Client: The target is a thioesterase domain-containing protein from Geodermatophilaceae: MPALSRLVSSRSFPEGWLREGVHAPHFLVVDAVSQVWEEVLIGLGDDLLHPRHLAVVRVAFDYRHEVFVAPGEFEVDVVRIGRTSVELAVRLHRGGRPVVDAQVVLANVDDDRTAAVPLSDRQRAALETIAVPREVPAP

The starting nanobody, numbered sequentially like the target, is: QVQLVESGGGLVRTGGSLRLSCAASGSNSRFLAHKWYRQAPGLQREWIATILSNGYIDYASSVEGRFTGSRENEETVYLYLNNLEPEDTAVYYCEVFARATIRSYWGQGTQVTVSS

The predicted pose of the binder on its target:
């Protein structure tokens, strides 16, 4: 699914500013990454992992190559499940080539969003469907 | 192309049982979740169960204890409807969530009718 192209078509920008083939500004990539991991978590369990239960603690972006408004494939993996937190890897590929690597760390929070709370067994089971074995990075 | 077919609906009496099936296919699709919904005439679609690819199952409180999900394989799941009541009359829909496309796909639905 060409998530970047979809985002461009759903937003209002100056004419000709953001169209297929132009460089994608960083904020569009951030927006795409956010929508992608939210959609995956909702797809796993509707309310169970809905973003309203989560708070973003940290995001990091590594741009491997220039990003264009173009078709590409997003991949979302859970790389760590902590007591109250989850770490996602959100990756954008184009033609099989890695373009963006994003890290997203989320905290599970109470209804008032004042404190982190343990992930439930149901939440863990859902996250495990997209968990990957944690690998030690090469030096 | 994802193709999704629900089946197993029909007419049953109160207290009866049915088995619904949802078969999703697409030549290279990996489905992370199969979800069951129902919609009675004039009402909003109601979520009733989610069956994850790892076998974990979550139910809405309205059906827990009466309905049971199971997974045959990555493509096919079942929903066993037990102790059916007239209020369970609805079209039952399956939704699948595909990993590669990050999209949901819906079937056409299967009618369940419970007579008193």

Consultant: None of these binders has been made or assayed, so every structure and outcome is a prediction.

Client: What happens in the first round, with the binder swaps A33->N and A100->E?

Consultant: Predicted binding is weaker. In CDR1, A33 only grazes target G43 and L44, while N33 hydrogen-bonds to their backbone. However, binder K35 loses its bond to the target's I42 backbone and its packing on G43, so the gain may come at a neighbor's expense. Binder position 100 has no steady contact either way. The starting design stays.

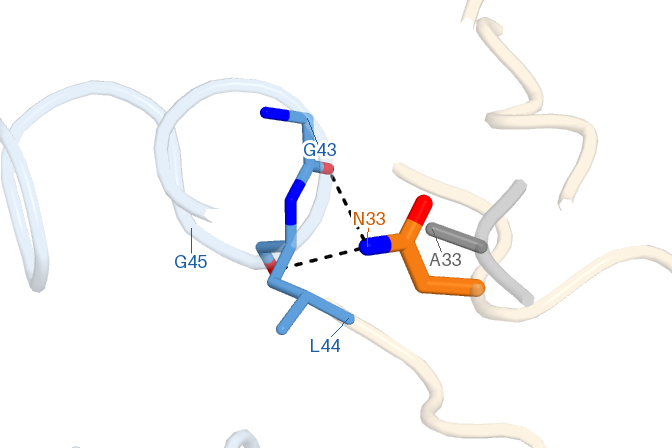
A33->N beside target G43, L44 and G45, with the old side chain gray, the new one orange and target residues blue. Each close-up shows one of several predicted models, with close polar atoms joined by dashes; the text goes by what most predictions agree on, which may be fewer bonds.

Client: What about N54->I alone, in CDR2?

Consultant: Predicted affinity falls sharply. Both side chains rest against target T129, but only asparagine hydrogen-bonds to the backbone of target A125. Binder D58 also stops packing against target R122. Losing the polar bond plausibly matters in this design, and N54 stays.

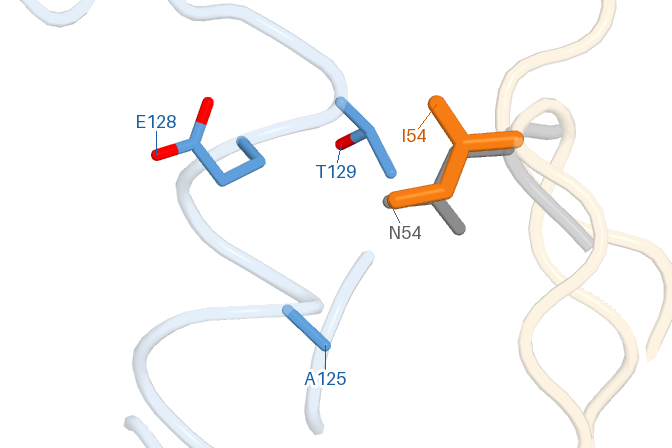
N54->I near target A125, E128 and T129.

Client: And N54->S together with I102->M?

Consultant: That makes a poorer predicted binder, in a different pose. S54 sits loosely by target L7, V8 and E39, away from A125 and T129. In CDR3, position 102 trades target V40 and F74 for P51. Neither swap can be blamed alone, and both are dropped.

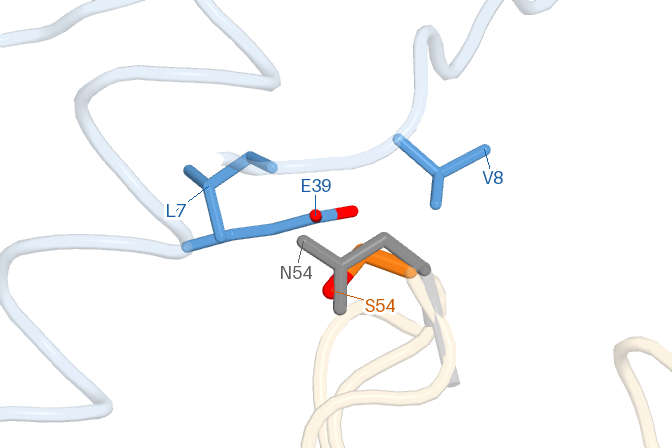
N54->S near target L7, V8 and E39, with the old binder laid onto the new pose.

Client: How do A33->V, K35->R and L52->R fare?

Consultant: Predicted affinity rises. V33 packs against target L44, which alanine only brushes. R35 keeps lysine's salt bridge to target D46, while its backbone bonds shift from target I42 and G43 to G43 and L44. In CDR2, L52 simply lies against target A126 and T129, whereas R52 stays on A126, bonds to the L44 backbone and also pairs with D46.

Elsewhere, binder T50 replaces Y37 as a hydrogen-bond partner of target D46, and binder R99 gains a salt bridge to target E75. Arginine's reach and multiple donors probably suit this cluster of backbone carbonyls beside an acid, though the swaps share the credit. All three enter the best design so far.

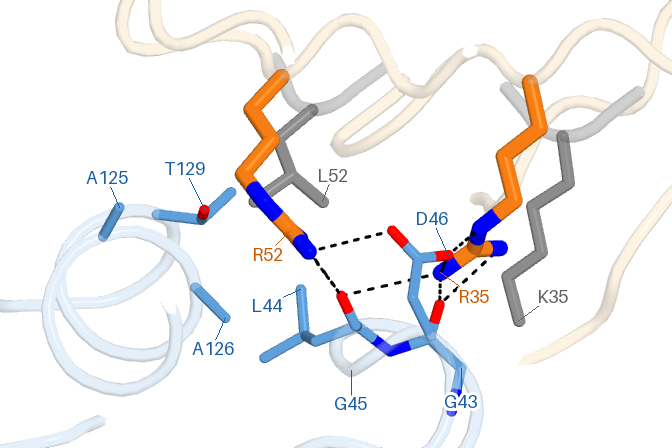
K35->R and L52->R with target G43, L44, D46, A126 and T129.

Client: From there, what do L32->W, V33->G and T50->V do?

Consultant: By the model, the result is much less likely to bind. It has no reliable pose, so only the old contacts are known: L32 against target L44, T129 and I130, V33 against L44, and T50 bonded to D46. Tryptophan may crowd that patch while glycine leaves a gap. None is kept.

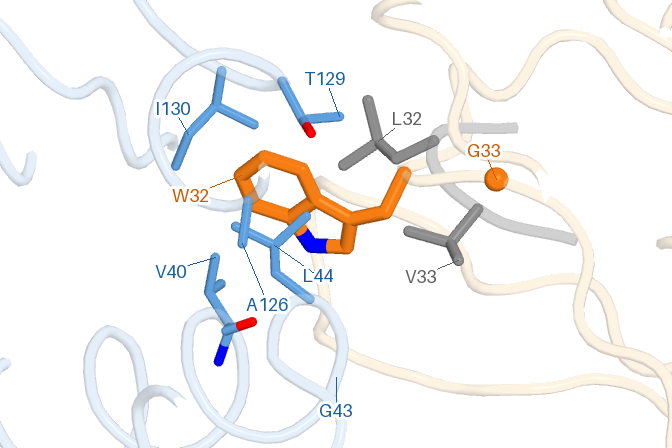
L32->W and V33->G laid onto the earlier pose, near target L44, T129 and I130.

Client: Suppose the only swap is T50->M.

Consultant: Predicted binding is far weaker. In CDR2, T50 touches target D46 and hydrogen-bonds to it; with methionine, the nanobody cannot be placed with confidence. The longer side chain may fit badly, but the contacts don't establish a cause. T50 remains.

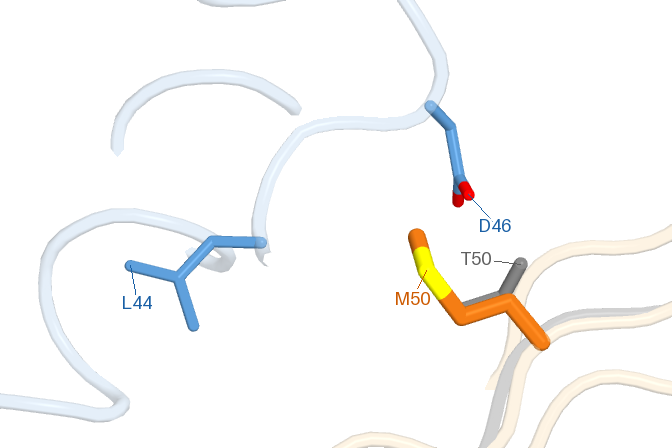
T50->M laid onto the earlier pose, beside target L44 and D46.

Client: The next round combines R35->K, R99->K and A100->E.

Consultant: Predicted affinity drops steeply. K35 still pairs with target D46 but lacks arginine's bonds to the G43 and L44 backbone. In CDR3, K99 still pairs with target D77 but loses E75 and the V76 backbone. E100 finds no lasting partner. This suggests that positive charge alone cannot replace arginine's hydrogen bonding, although the swaps aren't separated. All are discarded.

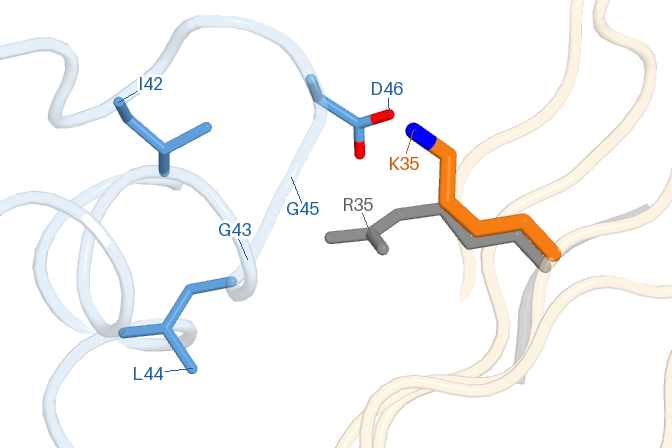
R35->K beside target G43, L44 and D46.

Client: What comes of R30->E with A100->R?

Consultant: This is a better predicted binder, for reasons the contacts don't reveal. Position 30, in CDR1, has no steady target contact before or after. In CDR3, A100 skims target M1, and R100 holds on to nothing. Both swaps carry forward in the best design so far.

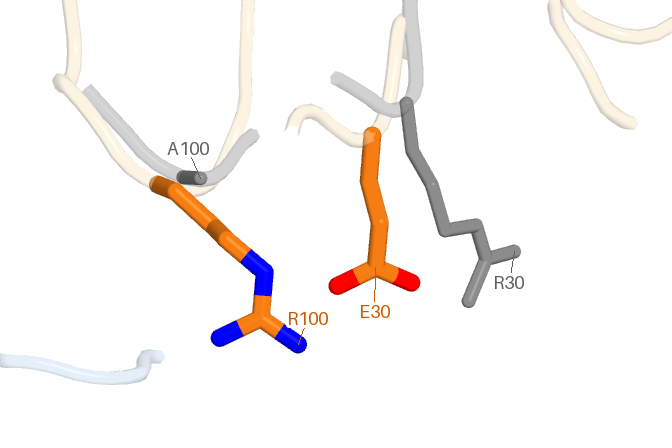
A100->R and R30->E, with no target residue close enough to draw.

Client: And N28->L, R35->K and F97->L?

Consultant: Predicted binding weakens greatly. In CDR3, F97 lies against target V40 and G43, while leucine hardly reaches G43. A broad ring probably covers the helix surface at that glycine better. K35 keeps the salt bridge to target D46 but bonds to the I42 backbone instead of L44, and binder L32 loses target L44 and T129. Binder position 28 stays out of contact. The set is dropped.

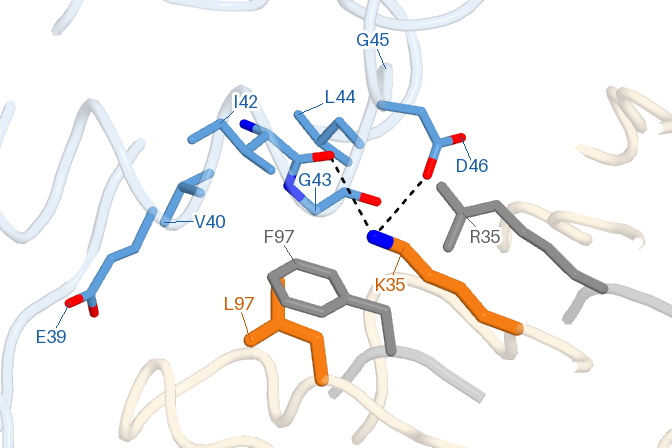
R35->K and F97->L with target V40, I42, G43, L44 and D46.

Client: What if V33->N comes with R35->K and R52->L?

Consultant: The model rates it less likely to bind. N33 exchanges packing on target L44 for bonds to the G43 and L44 backbone. K35 loses its bond to target L44, and L52 rests on target A125, A126 and T129 without arginine's links to L44 and D46. Binder N54 and Y56 gain contacts, apparently too little to compensate. V33 and both arginines stay.

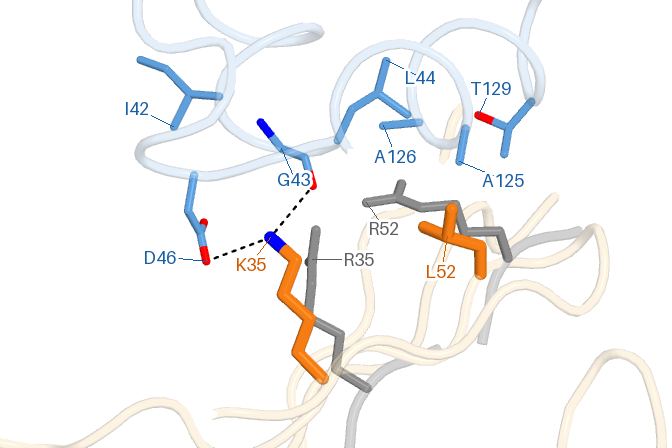
R52->L and R35->K among target G43, L44, D46, A125, A126 and T129.

Client: How about T50->E and F97->Y?

Consultant: That is a far poorer predicted binder. E50 loses threonine's contact with target D46, and Y97 lies on target G43 and L44 rather than V40 and G43. Binder V33 comes off target L44, and binder R35 loses its salt bridge to D46. Glutamate might repel that aspartate or compete for the arginine, but its effect isn't isolated. Neither swap is kept.

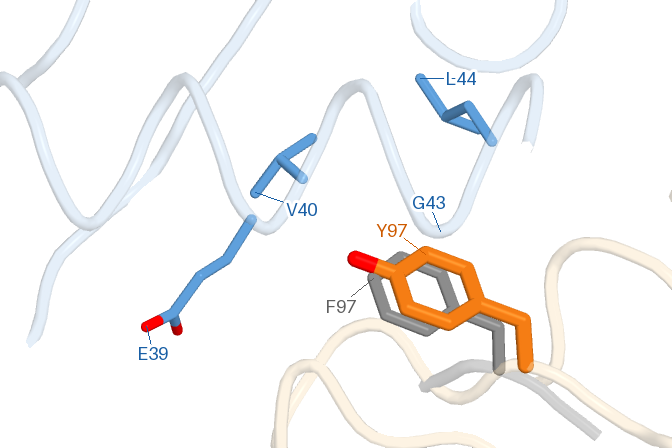
F97->Y near target V40, G43 and L44.

Client: Next come L32->G, R52->D and F97->E.

Consultant: Predicted affinity plunges, and no dependable pose emerges. Glycine removes the side chain that meets target L44, T129 and I130. Aspartate puts a negative charge where R52 pairs with target D46, and glutamate replaces the ring on target V40 and G43. Any of these could hurt, and all are left behind.

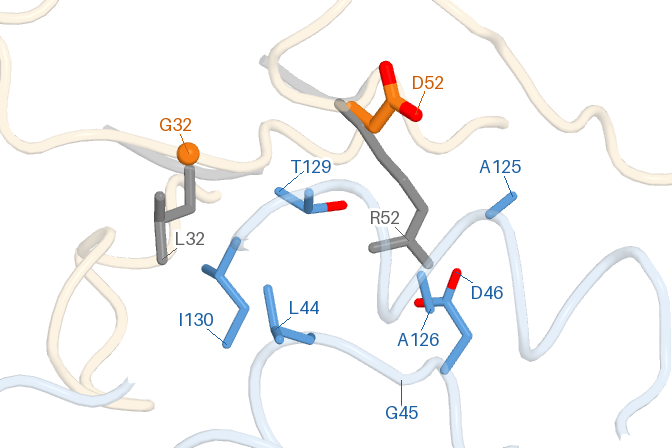
R52->D and L32->G laid onto the earlier pose, near target L44, D46, T129 and I130.

Client: What does F97->V with R103->Y give?

Consultant: A design much less likely to bind, by the model, with an uncertain placement. Valine may be too short to cover target V40 and G43 as F97 does. R103, also in CDR3, only brushes target M1, but its swap could contribute too. The best design so far is unchanged.

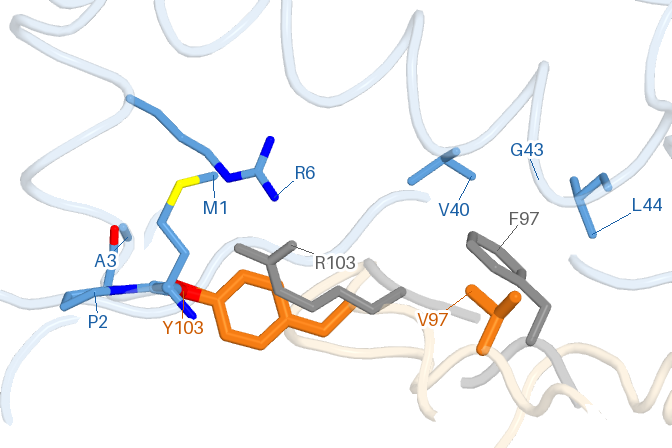
R103->Y and F97->V with target M1, R6, V40 and G43.

Client: And Y56->L paired with R103->P?

Consultant: Predicted binding is much weaker, with no trustworthy pose to inspect. The swaps remove a CDR2 ring that rests on target A125 and an arginine that grazes target M1. Proline could also distort CDR3 by restricting its backbone, though that is conjecture. Both are dropped.

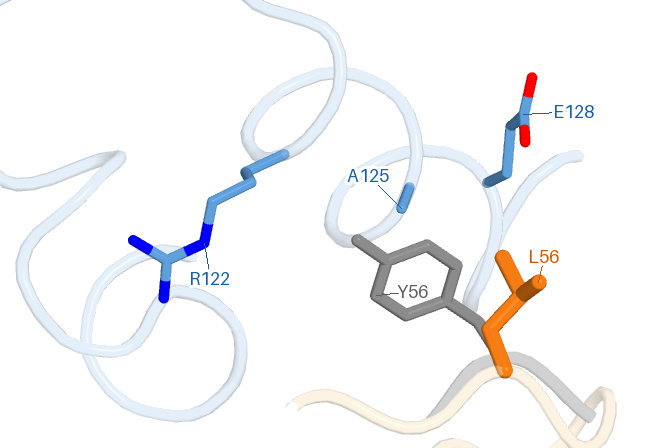
Y56->L laid onto the earlier pose, beside target R122, A125 and E128.

Client: How does the round with T50->I and R99->F go?

Consultant: Predicted affinity falls a long way, and the model settles on no convincing arrangement. Phenylalanine cannot reproduce R99's salt bridge to target D77 or its bond to the V76 backbone. Isoleucine lacks the hydroxyl that T50 offers target D46. Their separate costs are unknown, and neither is adopted.

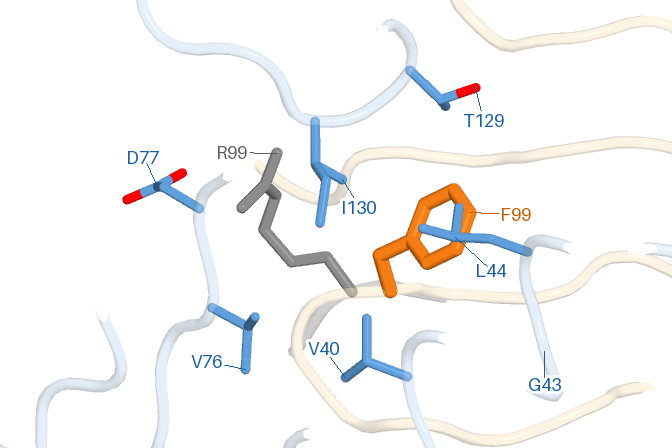
R99->F laid onto the earlier pose, with target L44, V76, D77 and I130.

Client: What about T50->L by itself?

Consultant: Predicted binding is stronger. L50 gives up threonine's hydrogen bond to target D46 and has no steady target contact, while binder R52 gains packing on target A125. The hydrogen bond is therefore dispensable here. Leucine's shape may help position R52, but the contacts don't explain why methionine fares so differently. L50 joins the best design so far.

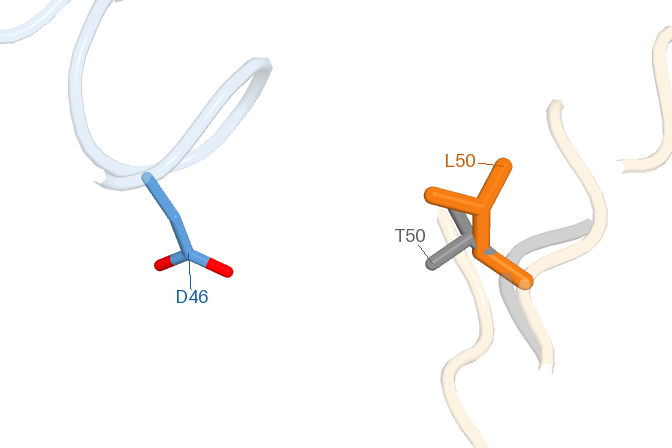
T50->L beside target D46.

Client: And R103->Y on its own?

Consultant: It makes a much poorer predicted binder. R103 only skims target M1, and Y103 has no stable contact. Elsewhere, binder R52 loses its packing on target A125 and T129, although binder N54 gains a bond to the A125 backbone and binder R99 meets target I130. The effect may be indirect, since the local contacts can't account for its size. R103 stays.

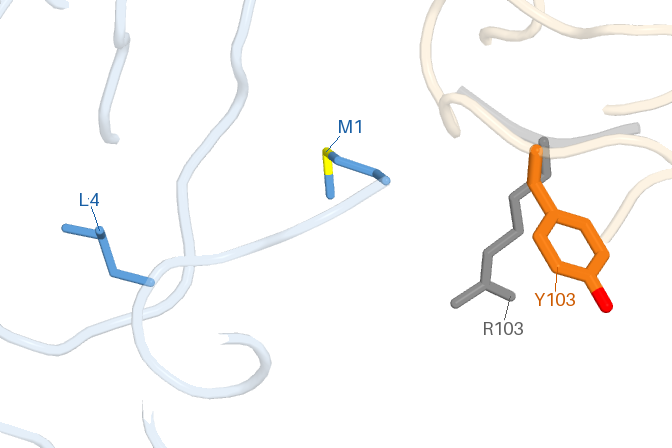
R103->Y near target M1 and L4.

Client: What follows from L32->R, F97->L and I102->Y?

Consultant: Binding becomes far less likely, by the model, and no pose is credible. Arginine brings a charge to where L32 meets target L44, T129 and I130. Leucine removes the ring over target V40 and G43, and tyrosine adds bulk where I102 fits against target E39 and V40. Together they probably disrupt the nonpolar packing, and none is kept.

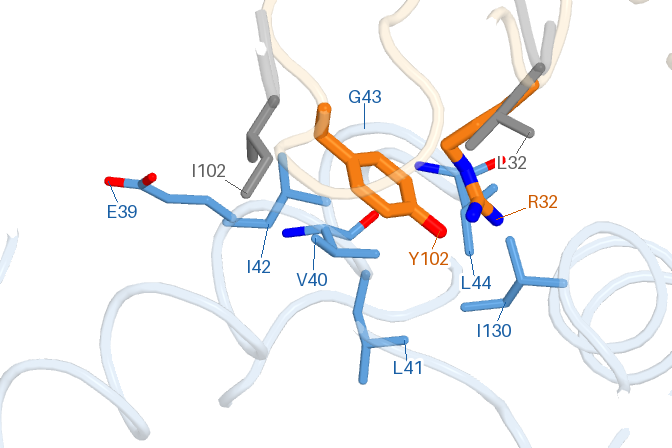
I102->Y and L32->R laid onto the earlier pose, near target E39, V40, L44 and I130.

Client: Which design is best overall?

Consultant: The one carrying R30->E, A33->V, K35->R, T50->L, L52->R and A100->R. Its predicted binding is far stronger than the starting design's, and its interface is modelled with confidence: QVQLVESGGGLVRTGGSLRLSCAASGSNSEFLVHRWYRQAPGLQREWIALIRSNGYIDYASSVEGRFTGSRENEETVYLYLNNLEPEDTAVYYCEVFARRTIRSYWGQGTQVTVSS

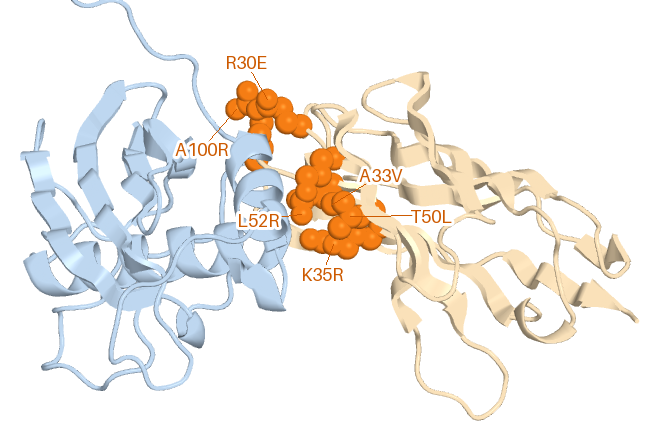
The whole final complex, with the target pale blue, the binder pale orange and side chains that differ from the start as orange spheres.

Client: So what does this target want from a binder?

Consultant: The predictions favor arginines where the target offers backbone carbonyls near acids. Binder R35 bonds to target G43 and L44 and pairs with D46. Binder R52 spans from the target's L44 backbone to A125, A126 and T129, and binder R99 engages target E75, V76 and D77.

They also favor well-fitted nonpolar side chains on the target's helices: binder L32 and V33 around target L44, the F97 ring over target V40 and G43, and binder I102 against target E39 and V40. Binder Y56 rests on target A125, and binder D58 pairs with target R122. Much of this rests on contacts and combined swaps, so individual contributions are uncertain.

The predictions disfavor sets of swaps that put lysine at binder position 35 or 99, acids at 50 or 52, or smaller side chains at 97, and they disfavor isoleucine at 54. Positions with little direct contact count too: the model prefers leucine at 50 to threonine, penalizes methionine there, and favors keeping R103 and the pair of E30 and R100.